The target is the phenylalanyl-tRNA synthetase alpha subunit from Bacteroidota.

Target sequence: MKKDIVIPVVKDVHLAVVKEWNADFSSHDWIIYLINDMKEPMESVMIMSRGKHRDGRKTSTFRHAFKVVPAKSFIKVELIMENVFPFLNEFVLTYFKGTTLYDKTFMAAPHTIKESNLGDLPVMEVPGILLD

Starting minibinder: QNEEGDFDEFRALMRKLAKFPPPVPRNLVDFGEEMAKADSDEERKKVVKDFLAKNGYGDEMADELLDILVSLAKLFGMIQ

A model of the two together, with the target as the first chain:
Amino acid sequence: MKKDIVIPVVKDVHLAVVKEWNADFSSHDWIIYLINDMKEPMESVMIMSRGKHRDGRKTSTFRHAFKVVPAKSFIKVELIMENVFPFLNEFVLTYFKGTTLYDKTFMAAPHTIKESNLGDLPVMEVPGILLD
Amino acid sequence: QNEEGDFDEFRALMRKLAKFPPPVPRNLVDFGEEMAKADSDEERKKVVKDFLAKNGYGDEMADELLDILVSLAKLFGMIQ
Repeated sequence: MKKDIVIPVVKDVHLAVVKEWNADFSSHDWIIYLINDMKEPMESVMIMSRGKHRDGRKTSTFRHAFKVVPAKSFIKVELIMENVFPFLNEFVLTYFKGTTLYDKTFMAAPHTIKESNLGDLPVMEVPGILLD
Repeated sequence: QNEEGDFDEFRALMRKLAKFPPPVPRNLVDFGEEMAKADSDEERKKVVKDFLAKNGYGDEMADELLDILVSLAKLFGMIQ
């Protein structure tokens, strides 16, 4: 009874990079956030991330899971180190809205994580960079 | 273990899961957590059985669905 299911298009869900002050170390951190701009919660959220350099170097693969991200909210996913900004950084996101599975791959192209690219974010009241 | 292959496997497993009728249940994270707590094959079987029953999956789909769920749990480091 299996049927082919078209994977629905992701809307109003974003990954963003935010530059945050870390008072403990008197320095800035770059943090990946998942932003839920929907009117419904995201459930069974799973994220896998990696970086690949054009010279062949690769980061470890990082994995995150969240039970729920409420409507019109956001959650911290991971810190991203400046030494991987020259990499192509890929983030595969899957989540459920109701009983429907959604997935999307977001990318931060090499050298696009930088202060001059900070701009307005949906939901969050701090500047950041939306991943494509 | 091939880190690049993990990405492809994750996508493939989720797309397989999306094809199941009824729709994939929203308690996948809870399943992973319960599998991580299990210390024996008997306990793992119980976790799987409870998950399938809770979500209304019939026996004819159980083996394929189980393989997908166990693979996802392994992929996310929740079981060995």

Every structure and every effect on binding described here is computed rather than measured.

## Design 1: Val29

Binder Val29, in helix 2, rests against target Lys67. Swap in isoleucine and the binder is predicted to bind much like the start. The longer side chain also reaches target Ser44, apparently to little effect, so valine stays.

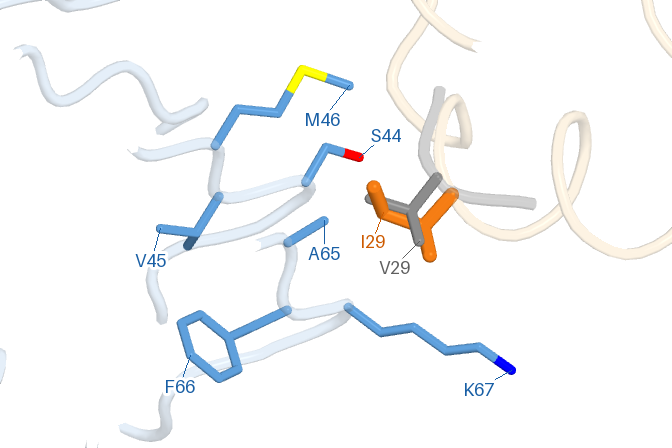
Isoleucine (orange) in place of Val29 (gray), with target residues in blue, including Ser44 and Lys67. Throughout, dashed lines are the polar contacts of just the one model drawn; only those that persist from model to model count as bonds in the text.

## Design 2: Phe7 and Val24

Here the binder gets isoleucine in place of Phe7, which spans target Met48, Ser49, Arg50, Glu90 and Val92, and leucine in place of Val24, which meets target Phe96. If both go ahead, the start is expected to be matched. Ile7 holds only Met48 and Arg50, while Leu24 still meets Phe96. The ring may be dispensable, though the changes could offset each other. Neither is kept.

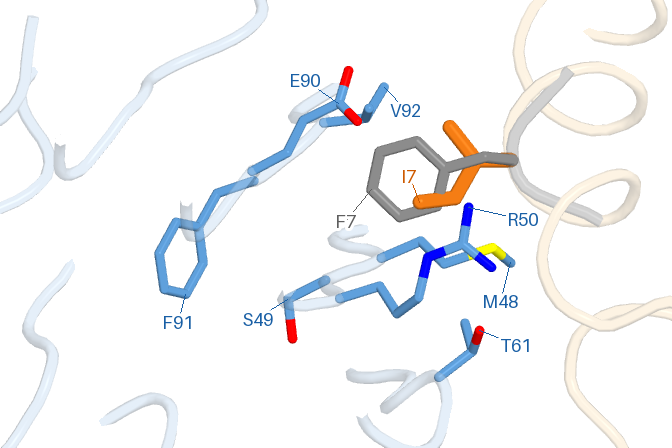
Isoleucine in place of Phe7, near target Met48, Arg50 and Val92.

## Design 3: Glu33

Next comes tyrosine in place of binder Glu33, which only grazes target Lys67. The modelled variant engages the target about as strongly as the start. Tyr33 merely brushes target Ala65, seemingly trading one marginal contact for another, and is set aside.

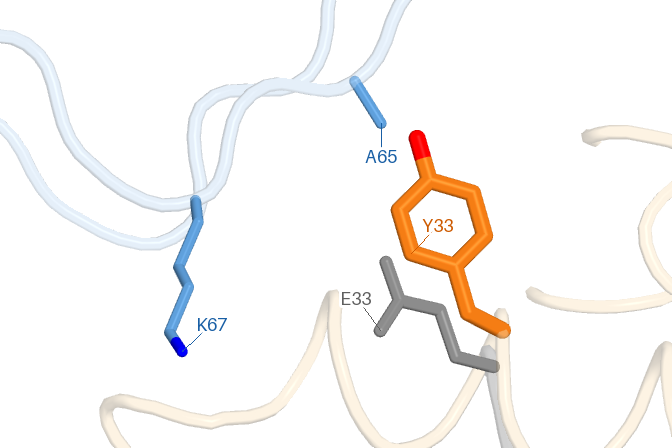
Tyrosine in place of Glu33, beside target Ala65 and Lys67.

## Design 4: Phe7

Tryptophan in place of binder Phe7 enlarges the ring lying across the target's strands. The change leaves predicted affinity about level. Trp7 keeps the old contacts and adds target Phe91, but binder Arg11 loses its hydrogen bond to target Thr105. Gains and losses may cancel, and the start remains the best design so far.

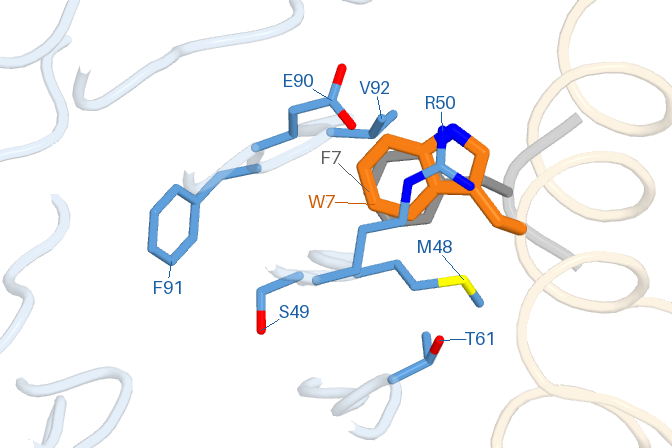
Tryptophan in place of Phe7, with target Met48, Arg50, Phe91 and Val92.

## Design 5: Phe31

Binder Phe31, in helix 2, has no lasting contact with the target. Put leucine in its place and the binder ends up stronger in the prediction. Leu31 also stays off the target, but binder Arg26 now leans on target Phe96, so the smaller side chain may let the helix settle differently. Leu31 is carried forward.

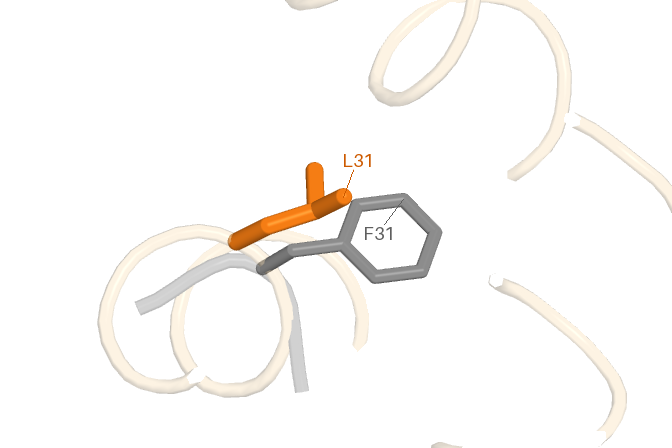
Leucine in place of Phe31, with no target residue near enough to draw.

## Design 6: Glu3

Glutamine in place of binder Glu3 neutralizes a helix 1 residue hydrogen-bonded to target Thr61. With this change, the best design so far is expected to be equalled, and it stays. Gln3 finds no regular partner, and binder Asp6 slips off target Arg63, suggesting that these contacts contribute little.

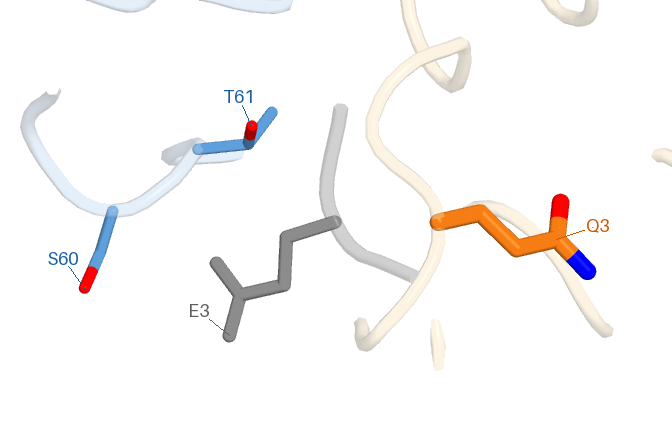
Glutamine in place of Glu3, near target Ser60 and Thr61.

## Design 7: Glu4

Aspartate in place of binder Glu4 shortens a side chain salt-bridged to target Lys58. This variant is computed to engage the target about as strongly as the best design so far. Asp4 keeps that bridge and adds another to target Arg50, but exposed ion pairs compete with water and probably earn little. Glutamate stays.

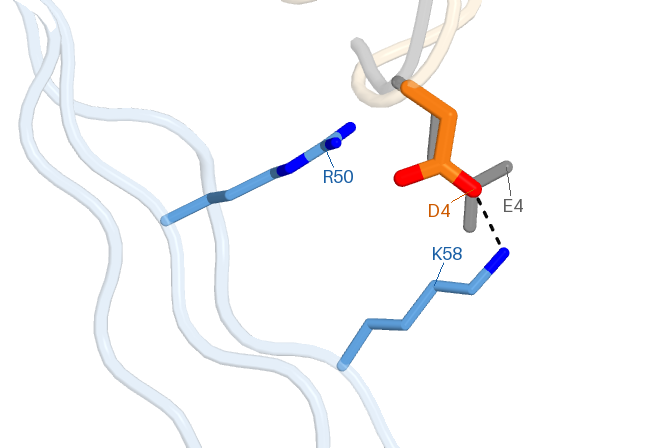
Aspartate in place of Glu4, with target Arg50 and Lys58.

## Design 8: Met14

Binder Met14, in helix 1, nestles among target Met46, Thr94 and Leu101. Glutamine in its place compromises predicted affinity. Gln14 retains only Thr94, presumably because an amide is a poor partner for the greasy methionine and leucine. Met14 stays.

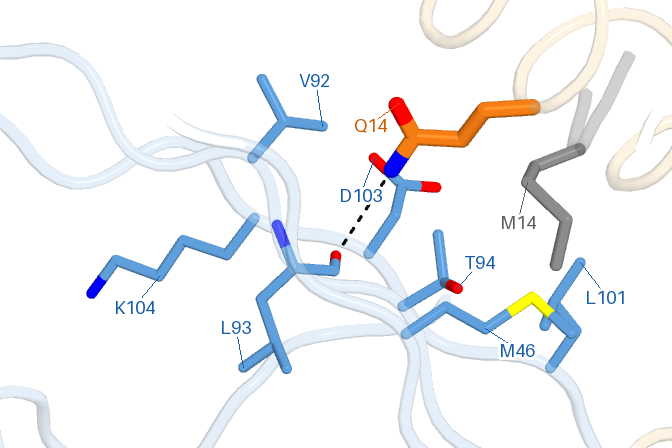
Glutamine in place of Met14, among target Met46, Thr94 and Leu101.

## Design 9: Phe10

A helical turn away, binder Phe10 covers target Met46, Met48, Val92 and Thr94. Swap in tyrosine and the result is a weaker predicted binder. Tyr10 keeps those neighbours and even hydrogen-bonds to Thr94 and the Met46 backbone. Stripping water from its hydroxyl probably costs more than the bonds repay, and the change is dropped.

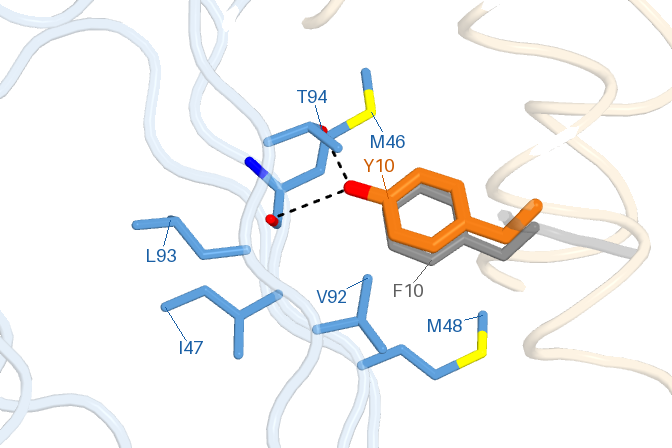
Tyrosine in place of Phe10, with target Met46, Met48, Val92 and Thr94.

## Design 10: Leu75

In helix 4, glutamine goes in place of binder Leu75, whose backbone hydrogen-bonds to target Arg63. If this goes ahead, the best design so far is predicted to remain the better binder. The backbone bond survives, but contacts shift elsewhere: binder Arg11 and Arg15 pair with target Asp103, while binder Glu3, Asp6 and Arg26 lose contacts. Leucine may help seat the binder near target Met48, though the local contacts don't explain the result.

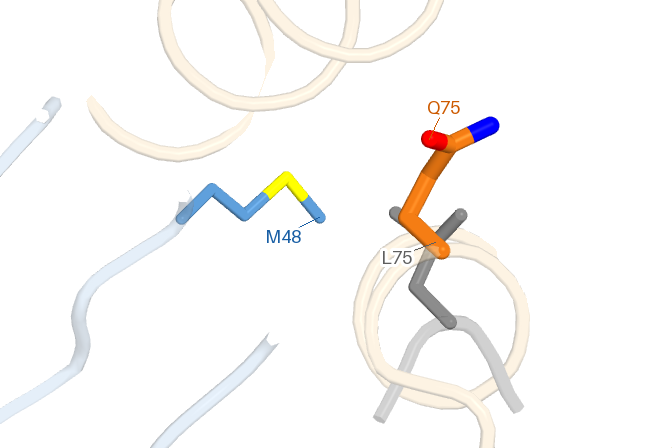
Glutamine in place of Leu75, beside target Met48.

## Design 11: Phe7 and Phe76

This binder has glutamate in place of Phe7, whose neighbours include target Glu90, and tyrosine in place of Phe76, which lies against target Met46, Ile47, Met48, Arg63 and His64. The modelled variant engages the target less strongly than the best design so far, and is dropped. Glu7 brings negative charge close to Glu90, while Tyr76 hydrogen-bonds to the Ile47 and His64 backbones. Repulsion, a buried hydroxyl or both could be responsible.

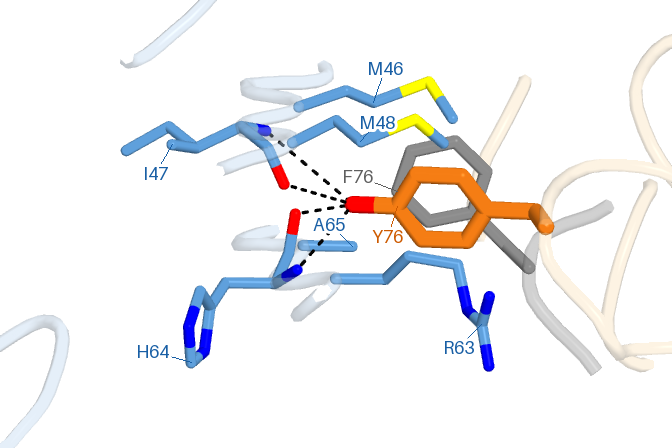
Tyrosine in place of Phe76, with target Met46, Ile47, Met48, Arg63 and His64.

## Design 12: Leu17

Binder Leu17, late in helix 1, just skims target Leu101. Isoleucine in its place boosts predicted affinity. Ile17 has no persistent target contact, yet binder Arg11 and Arg15 bridge to target Asp103, and binder Lys19 bonds backbone to backbone with target Lys3. The effect looks indirect, and the bridges alone are unlikely to explain it, since design 10 has them too. Ile17 joins Leu31.

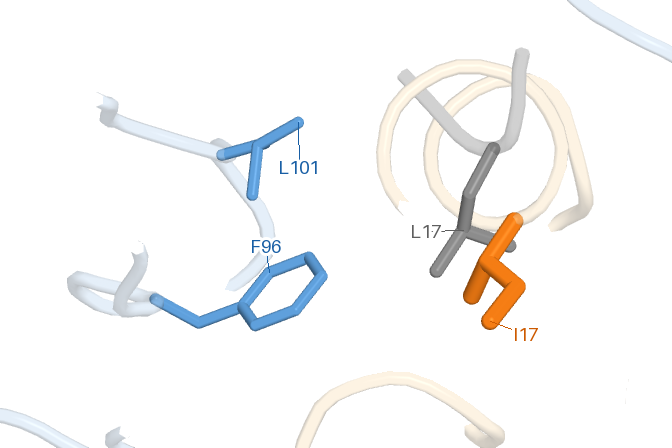
Isoleucine in place of Leu17, near target Phe96 and Leu101.

## Design 13: Glu3 and Phe20

The binder takes glutamine in place of Glu3, now only fleetingly near target Arg50 and Thr61, and serine in place of Phe20, a loop residue against target Lys2. With both made, the best design so far is expected to stay ahead. Gln3 meets target Ser60, Ser20 lets go of the target, and binder Lys19 loses target Lys3 and Ile5. Gln3 alone is neutral in design 6, so suspicion falls on serine, although the background differs.

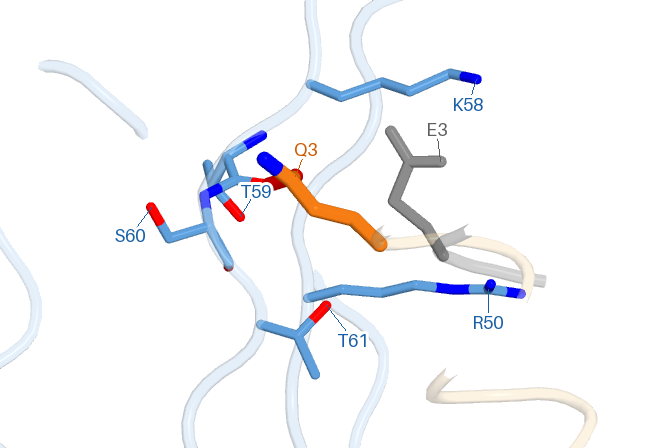
Glutamine in place of Glu3, with target Arg50, Ser60 and Thr61.

## Design 14: Leu28

Glutamate goes in place of binder Leu28, which sits in helix 2 against target Ser44 and Met46 and hydrogen-bonds to Ser44 through its backbone. This variant is predicted to engage the target far less strongly than the best design so far, and is dropped. It cannot be placed reliably on the target, so its contacts are unknown. Plausibly, a charge here disrupts hydrophobic packing at the interface or within the binder.

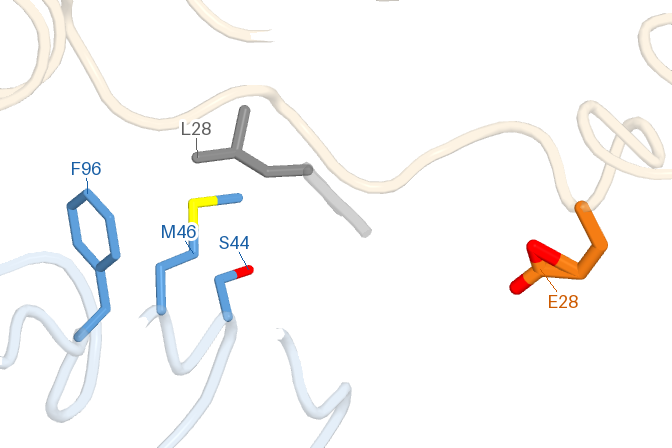
Glutamate in place of Leu28, overlaid on the earlier design's pose, with target Ser44, Met46 and Phe96.

## Design 15: Phe7

Binder Phe7 currently touches target Met48, Ser49, Arg50, Thr61, Glu90 and Val92. Lysine in its place raises predicted affinity. Lys7 runs along Val92 and Glu90 and forms a salt bridge with the latter, which may outweigh both the lost ring and the like charge of nearby target Lys52. Binder Ala18 also reaches target Phe96. Lys7 is carried forward.

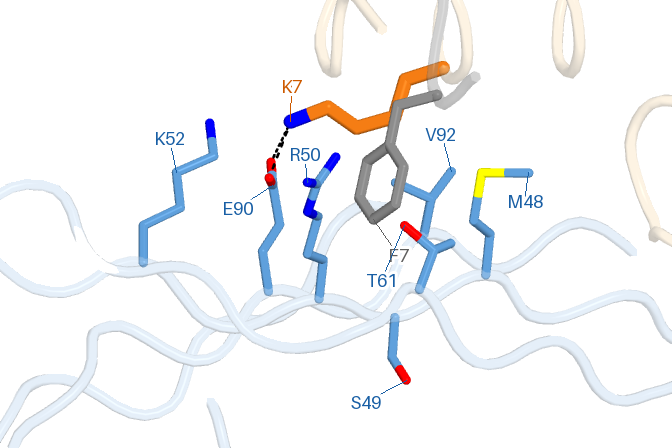
Lysine in place of Phe7, with target Lys52, Glu90 and Val92.

## Design 16: Lys7 and Gly32

Binder Lys7 pairs with target Glu90, while binder Gly32, in helix 2, has no settled target contact. Put phenylalanine in place of Lys7 and methionine in place of Gly32, and the binder ends up stronger in the prediction. Phe7 again covers target Met48, Ser49, Arg50 and Val92, and Met32 reaches target Met46. Both are kept. Only Met32 separates this binder from design 12, which it outranks, so methionine helps, probably by extending the hydrophobic contact. Whether restoring phenylalanine also helps is untested.

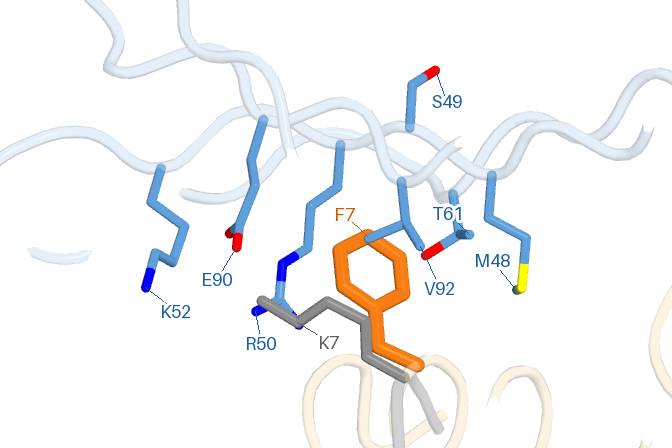
Phenylalanine in place of Lys7, with target Met48, Ser49, Arg50 and Val92.

## What the predictions favor

Design 16 is the best overall, with far better predicted binding than the start and a confidently modelled interface. It carries isoleucine in place of Leu17, leucine in place of Phe31 and methionine in place of Gly32.

Final sequence: QNEEGDFDEFRALMRKIAKFPPPVPRNLVDLMEEMAKADSDEERKKVVKDFLAKNGYGDEMADELLDILVSLAKLFGMIQ

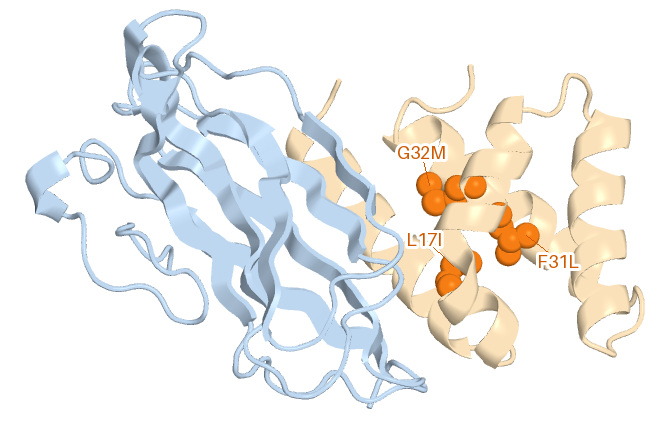
The final complex, with the target pale blue, the binder pale orange and side chains that differ from the start as orange spheres.

The predictions favor hydrophobic cover for the target's strands around Met46, Met48, Val92, Phe96 and Leu101. The binder supplies it with rings at Phe10 and Phe76 and flexible side chains at Met14 and Met32, supported by Leu28 and Leu75. Its Ile17 and Leu31 seem to help indirectly, and position 7 accepts either an aromatic ring or a lysine that pairs with target Glu90.

At the rim, the binder's charges complement target Arg50, Arg63, Lys67 and Asp103, though single changes at binder positions 3, 4, 29 and 33 make little predicted difference. The predictions disfavor polarity at the binder's hydrophobic positions: a hydroxyl at 10 even when it forms hydrogen bonds, an amide at 14 or 75, possibly serine at 20, and above all a carboxylate at 28.